# Reading substitutions in a minibinder against a capsid protein

The target is a putative minor capsid protein from Macrococcus canis, or possibly one domain of it: MTQLPLSFLIHEMEYHEFYGSDSWDTDLYRDPVTVKNIRFDETTVYSKDLTERKIVANGVVFVDGFHSTPILDYKEESKVYINGKKYIIVKVIPCYQPQSNTIHHYELEVV

The starting design is an 86-residue helical minibinder: HILSAEETQELIASVRYNIDFAKSLAAKGDVGPEMRRKLNELYVALEKIEREVEAADEVSEELKQAYFELWVLLSRLHRRYREANQ

Modelled complex:
Amino acid sequence: MTQLPLSFLIHEMEYHEFYGSDSWDTDLYRDPVTVKNIRFDETTVYSKDLTERKIVANGVVFVDGFHSTPILDYKEESKVYINGKKYIIVKVIPCYQPQSNTIHHYELEVV
Amino acid sequence: HILSAEETQELIASVRYNIDFAKSLAAKGDVGPEMRRKLNELYVALEKIEREVEAADEVSEELKQAYFELWVLLSRLHRRYREANQ
Repeated sequence: MTQLPLSFLIHEMEYHEFYGSDSWDTDLYRDPVTVKNIRFDETTVYSKDLTERKIVANGVVFVDGFHSTPILDYKEESKVYINGKKYIIVKVIPCYQPQSNTIHHYELEVV
Repeated sequence: HILSAEETQELIASVRYNIDFAKSLAAKGDVGPEMRRKLNELYVALEKIEREVEAADEVSEELKQAYFELWVLLSRLHRRYREANQ
């Protein structure tokens, strides 16, 4: 499976990893990390429910295992900023290379 | 290299043909050896188109969007095949 060409990876995001809540129920985030050479596709994502389609996300971030830097172990509930707009990661989809457990890319569904 | 309008339209037609092929494979749900062969055909087609896209100084937005659609479809088919054959 070929990687997404670098010329398609024109976006950056500021990734703030969620790692829990404190005793006051305040969400805790790690220091931000700039992830370069990503693609943000602002599109409606629907559930796979056979009987009912529900909107589950408003965009997908493609993080390429070769071109994007850094490659992180992305977490649900983390917040990201893309073009100054805040999104929350609701699903992390790791996509592996055909013949290994090496990451080919991530798809991060965001709202 | 500068793609002519005719060359651009030929590439778009090729991408859309492969999009239709990938969609038909998605609808069938096959995950066996025949599907592996068809995925390899799509890999080869995607690589050929990528070389043309990478070699061009400018690429139309229509061609970029069509290529991305094919790439996403192939990524989805690949993931389904891998999950079924682990």

The site on the target combines an N-terminal stretch from Met1 to Phe8, a strand surface bearing Arg39, Phe62, His105 and Glu107, and a loop around Pro98. The starting binder meets it with helices 2 and 3.

All structures and outcomes here come from computer prediction, not from measurement. Each mutant is compared with the baseline, the best design up to that point.

## 1. S24E

Problem: What happens when Ser24, in binder helix 1, becomes glutamate?

Solution: Predicted binding is essentially unchanged. Neither side chain holds a steady contact with the target, so the added charge probably has little to act on. Elsewhere, binder His78 loses its hydrogen bond to the backbone of target Tyr96, at no evident cost. The baseline keeps Ser24.

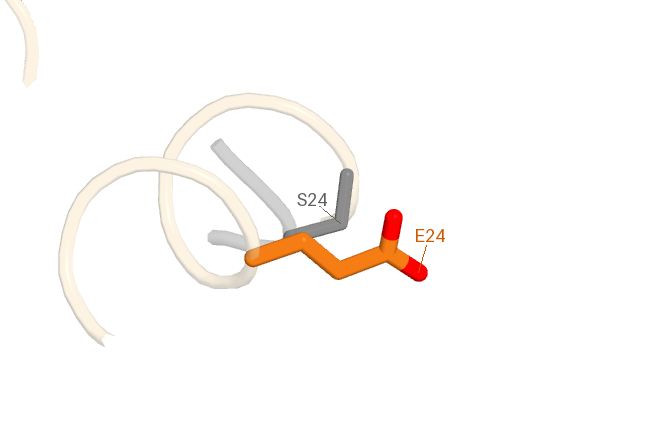
Close-up of S24E, with no target residue near enough to draw; these views show old side chains in gray, new ones in orange and target residues in blue. Each close-up shows one of several predicted models, with close polar atoms joined by dashes; the discussion ignores those that don't recur across predictions.

## 2. K48E

Problem: How does reversing the charge at Lys48, in binder helix 2, affect the design?

Solution: The substitution is predicted to be harmless, though no help. Neither lysine nor glutamate steadily engages the target, which may explain why either charge serves. It is not carried forward.

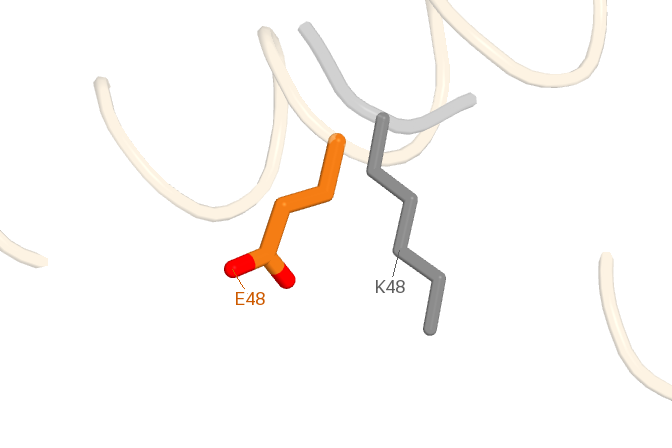
Close-up of K48E, where no target residue lies close enough to be shown.

## 3. R36Y

Problem: How does tyrosine fare in place of Arg36, in binder helix 2?

Solution: The mutant ranks worse and is dropped. Arg36 only grazes target Gln99, yet with tyrosine the complex cannot be modelled with confidence. So faint a contact does not explain the loss.

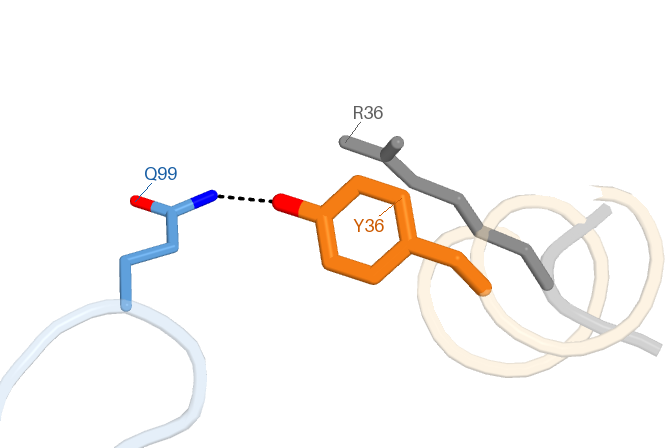
Close-up of R36Y with target Gln99.

## 4. R79N

Problem: What follows from changing Arg79, in binder helix 3, to asparagine?

Solution: Predicted binding is reduced. Arg79 lies against target Ile93 and Cys95 and forms a salt bridge with target Glu107, whereas the mutant has no reliable placement. Asparagine is short and neutral, so it probably supplies neither the packing nor the charge pairing. Arg79 stays.

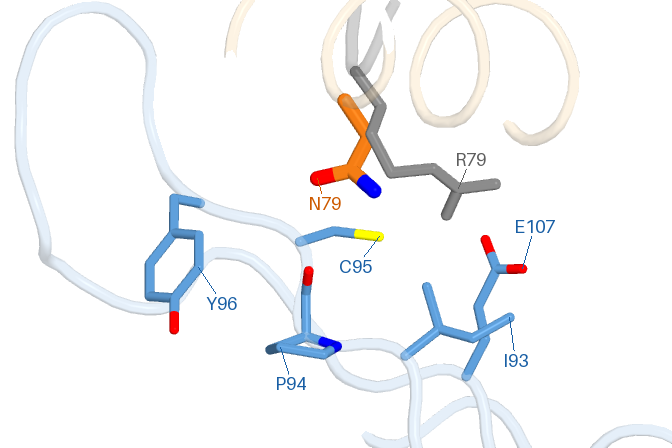
Close-up of R79N with target Ile93, Pro94, Cys95, Tyr96 and Glu107.

## 5. F68Y

Problem: What is the effect of adding a hydroxyl to Phe68, in binder helix 3?

Solution: The tyrosine mutant underperforms in silico. Phe68 nestles among target Leu4, Phe8, Arg39, Asp41 and Phe62, and the mutant's position on the target is uncertain. This partly hydrophobic pocket may lack room for a hydroxyl, or a well-placed partner for it. The baseline retains phenylalanine.

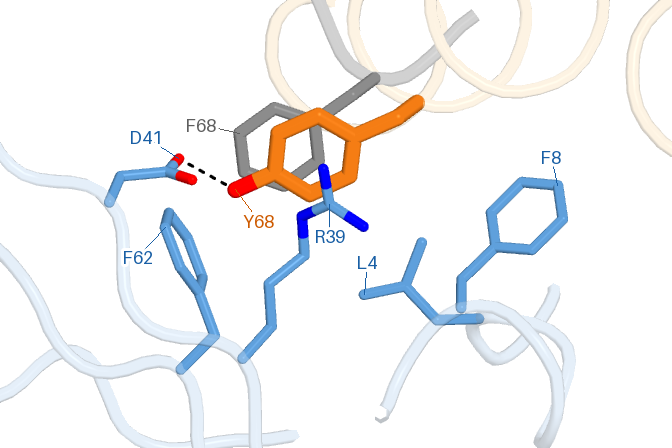
Close-up of F68Y with target Leu4, Phe8, Arg39, Asp41 and Phe62.

## 6. R82K

Problem: How does lysine compare with Arg82, in binder helix 3?

Solution: The mutant is a poorer predicted binder and is set aside. Arg82 rests on target Tyr96 and hydrogen-bonds to target Asn101 and the backbone of Gln97 and Ser100. Lysine gives no dependable model of the complex. It keeps the charge, so the loop probably needs arginine's broad guanidinium group, which donates hydrogen bonds in several directions.

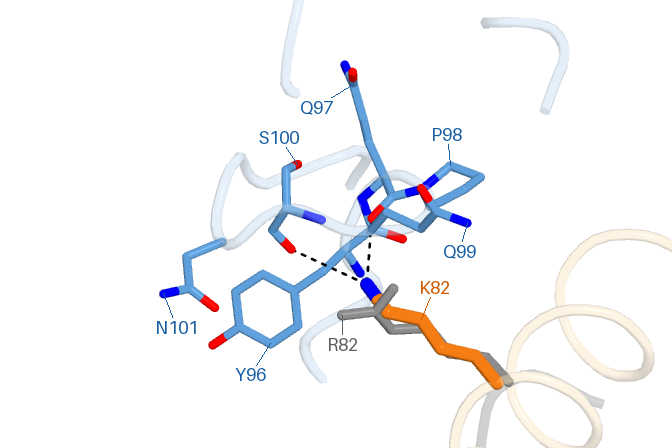
Close-up of R82K with the target segment from Tyr96 to Asn101.

## 7. Y43F

Problem: What is the effect of removing the hydroxyl from Tyr43, in binder helix 2?

Solution: The phenylalanine mutant ranks far better and becomes the baseline. Tyr43 touches target Met1, while Phe43 touches both Met1 and Pro98. Binder Leu46 also reaches Met1, and binder His78 gives up its hydrogen bond to the target Tyr96 backbone. A wholly nonpolar ring plausibly settles more easily between methionine and proline.

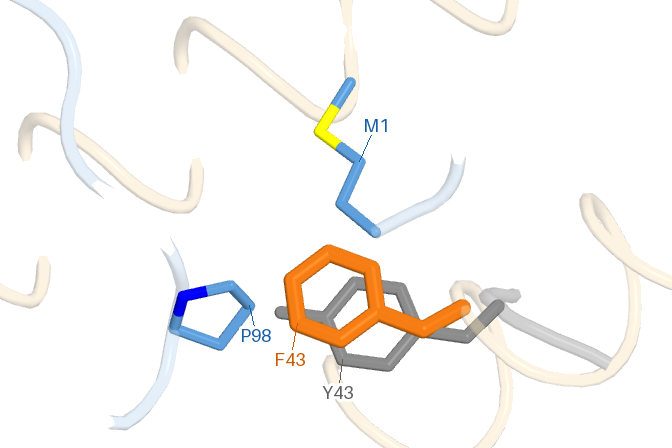
Close-up of Y43F with target Met1 and Pro98.

## 8. V53I

Problem: How does the design respond when Val53, in binder helix 2, grows to isoleucine?

Solution: Predicted binding is improved, and Ile53 joins the baseline. Val53 merely brushes target Phe8, and isoleucine makes no steady target contact, so the contacts do not account for the gain. Better packing within the binder is one possibility.

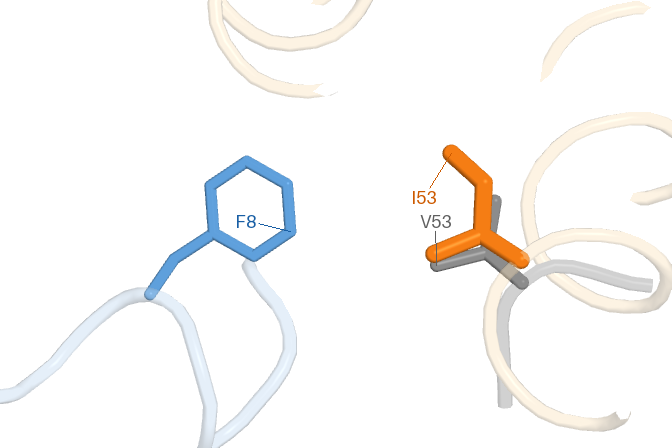
Close-up of V53I with target Phe8.

## 9. L74K

Problem: What happens when Leu74, in binder helix 3, becomes lysine?

Solution: The substitution is predicted to be very harmful and is discarded. Leu74 sits against target Met1, and the mutant cannot be placed with any certainty. Lysine probably brings a charge into hydrophobic surroundings, where shedding its water is costly.

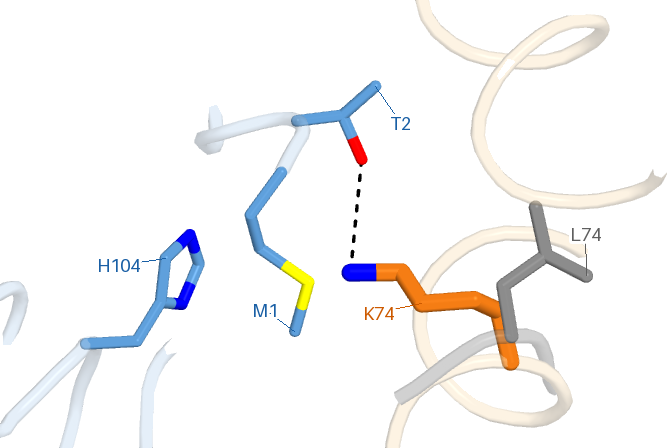
Close-up of L74K with target Met1, Thr2 and His104.

## 10. R80Q

Problem: How does glutamine fare in place of Arg80, in binder helix 3?

Solution: The mutant outperforms the baseline in silico and replaces it. Neither residue steadily touches the target, but the interface changes elsewhere. In binder helix 1, Leu11 now meets target Phe8, Ser14 hydrogen-bonds to target Thr2, and Tyr17 lies against target Met1. In helix 2, Phe43 and Leu46 leave Met1, and Phe43 also leaves Pro98.

The gain may come from helix 1 taking over the hold on the target's N-terminal stretch, although the contacts do not show how position 80 brings this about.

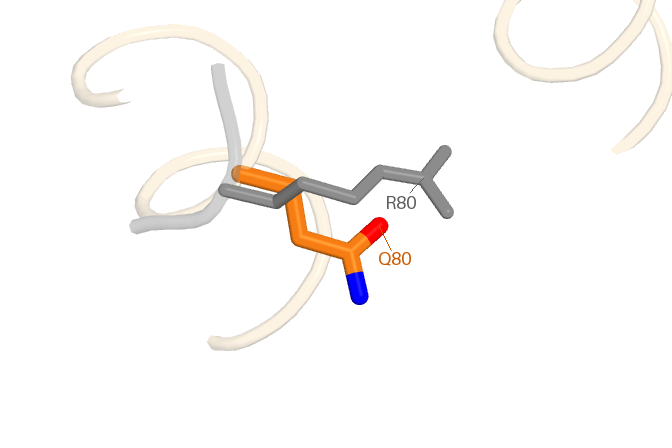
Close-up of R80Q, with no target residue within drawing range.

## 11. K64R

Problem: How does arginine compare with Lys64, in binder helix 3?

Solution: The two rank about equally, so Lys64 stays. Both lean on target Phe8, suggesting that either long side chain can cover the ring. Binder Glu10 gains contact with target Pro5 and a hydrogen bond to the target Leu6 backbone, without a clear benefit.

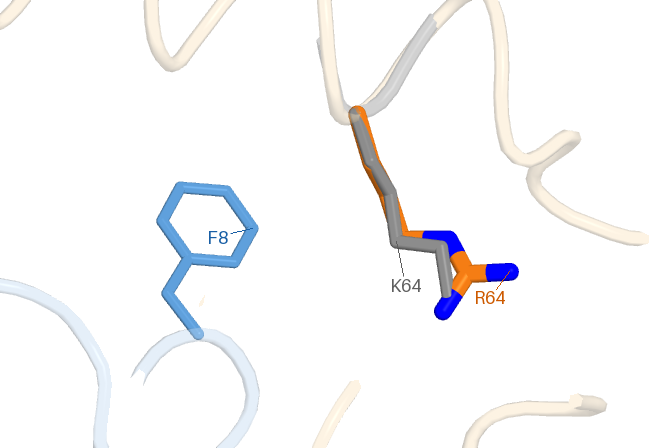
Close-up of K64R with target Phe8.

## 12. W71F

Problem: What follows from changing Trp71, in binder helix 3, to phenylalanine?

Solution: The mutant is a much poorer predicted binder and is not kept. Trp71 contacts target Met1, Gln3, Leu4, Phe62, His104 and His105, and hydrogen-bonds to the target Thr2 backbone. Phenylalanine loses that bond, along with Phe62 and His105. Binder Ser14 and Asn18 also release Thr2, while binder Glu10 picks up target Pro5 and Leu6. The smaller ring, lacking an NH donor, seems unable to tie the target's N-terminus to its strands.

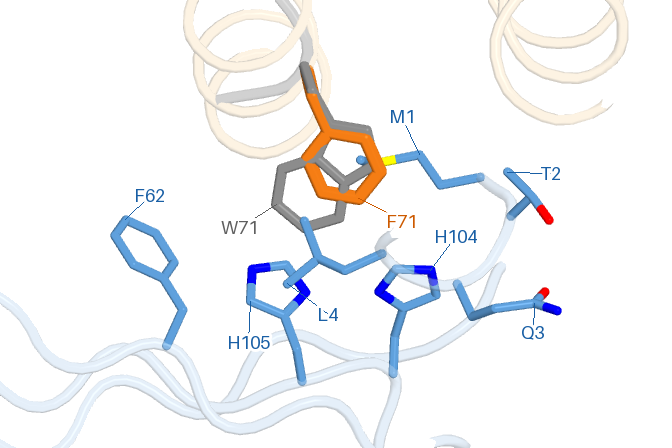
Close-up of W71F with target Met1, Thr2, Gln3, Leu4, Phe62, His104 and His105.

## 13. S75W

Problem: What happens when Ser75, in binder helix 3, becomes tryptophan?

Solution: The substitution is predicted to be helpful and enters the baseline. Ser75 touches target Met1 and hydrogen-bonds to target His105. Tryptophan instead spreads across target Thr2, Pro98, His104 and His105, and this broader packing probably outweighs the lost bond. Nearby, binder Ser14 switches its hydrogen bond from Thr2 to the target Gln3 backbone, binder Asn18 loses a hydrogen bond to Thr2, and binder Phe21 leaves Met1.

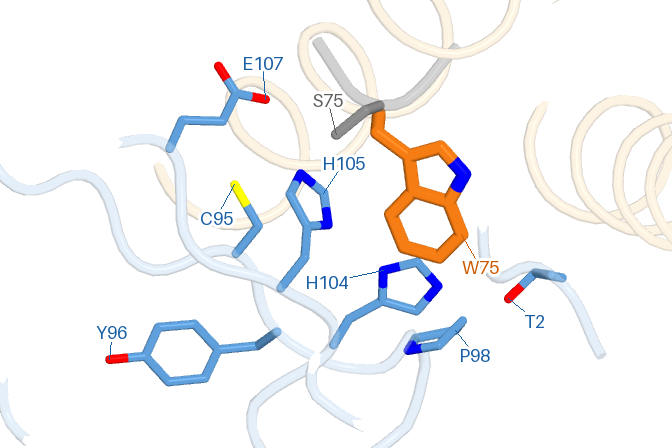
Close-up of S75W with target Thr2, Cys95, Tyr96, Pro98, His104, His105 and Glu107.

## 14. H1F

Problem: How does phenylalanine fare in place of His1, in the binder's N-terminal loop?

Solution: This mutant ranks worse, so His1 remains. Neither side chain has a steady target contact. Binder Glu10 gains a hydrogen bond to target His67, but binder Asn18 lets go of target Thr2 and binder Phe68 of target Asp41. Those losses may matter, though their link to position 1 is unclear.

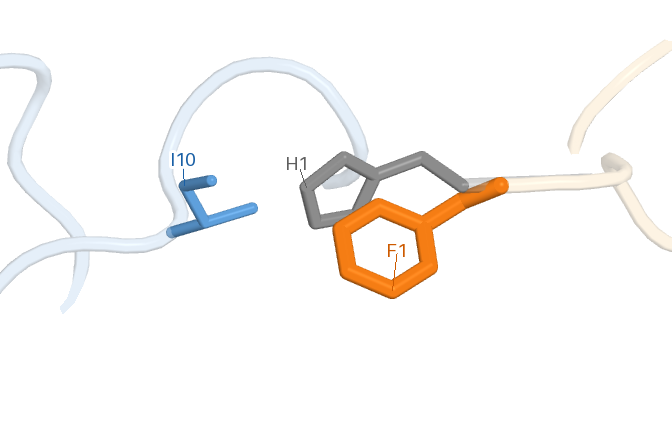
Close-up of H1F with target Ile10.

## 15. W75T

Problem: How does the design respond to threonine in place of Trp75, in binder helix 3?

Solution: Predicted binding is sharply reduced, and Trp75 is retained. Threonine touches target Cys95 and His105 but misses Thr2, Pro98 and His104, which tryptophan covers. Binder Ser14 also loses its bond to the target Gln3 backbone. New contacts of binder Phe21 and Trp71 with target Met1, and of Trp71 with Gln3, do not compensate. Like serine, threonine appears too small to fill this space.

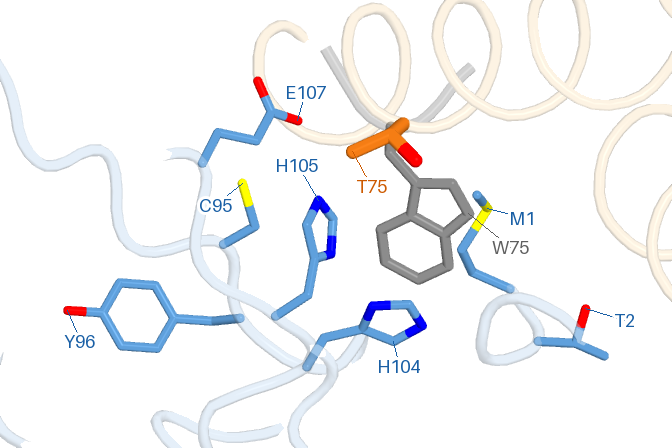
Close-up of W75T with target Met1, Thr2, Cys95, Tyr96, His104, His105 and Glu107.

## 16. W71T

Problem: What is the effect of threonine in place of Trp71, in binder helix 3?

Solution: The mutant underperforms badly in silico, leaving the baseline as it is. Trp71 hydrogen-bonds to the target Thr2 backbone and presses on target Leu4, Phe62 and His105, whereas threonine scarcely reaches Leu4. Binder Trp75 shifts from Thr2 to target Met1 and Leu4, and binder Phe21 gains Met1, while binder Ser14 and Asn18 lose contacts with target Gln3 and Thr2, respectively. Together with W71F, this suggests that the position needs the indole's reach and its well-placed NH.

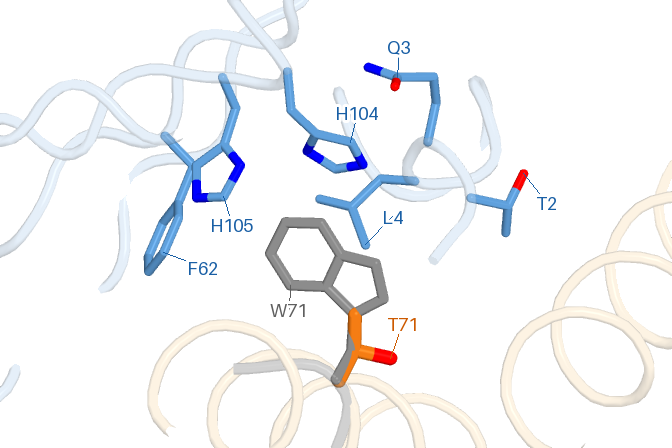
Close-up of W71T with target Thr2, Gln3, Leu4, Phe62, His104 and His105.

## The resulting design

The best design overall carries Y43F, V53I, R80Q and S75W: HILSAEETQELIASVRYNIDFAKSLAAKGDVGPEMRRKLNELFVALEKIEREIEAADEVSEELKQAYFELWVLLWRLHRQYREANQ

It ranks far better than the start, and its interface is predicted with confidence. Binder helices 1 and 3 now make the contacts. Of the retained substitutions, only Trp75 steadily touches the target in this model.

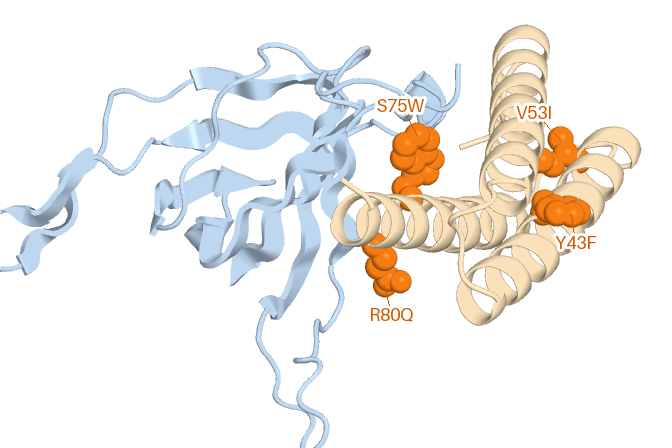
The whole final complex, with the target in pale blue, the binder in pale orange and side chains that differ from the start as orange spheres.

## What this target wants

The predictions favor an aromatic core on binder helix 3. Phe68 fills the pocket around target Leu4, Phe8 and Phe62, Trp71 links the target's N-terminus to its strands, and Trp75 covers target Pro98, His104 and His105. They also favor arginine at binder position 79, to pair with target Glu107, and at 82, to hydrogen-bond to the target loop. Binder position 64 accepts lysine or arginine against target Phe8.

Binder helix 1 follows the target's N-terminal stretch, with Leu11 and Tyr17 packing and Ser14 and Asn18 bonding to its backbone, though none of these is tested by substitution. Phe43, Ile53 and Gln80 are preferred despite lying outside the final interface.

The predictions argue against smaller side chains at binder positions 71 and 75, a hydroxyl on the ring at 43 or 68, lysine at 74 or 82, and asparagine at 79. Tyrosine at 36 and phenylalanine at 1 are also disfavored, for less clear reasons.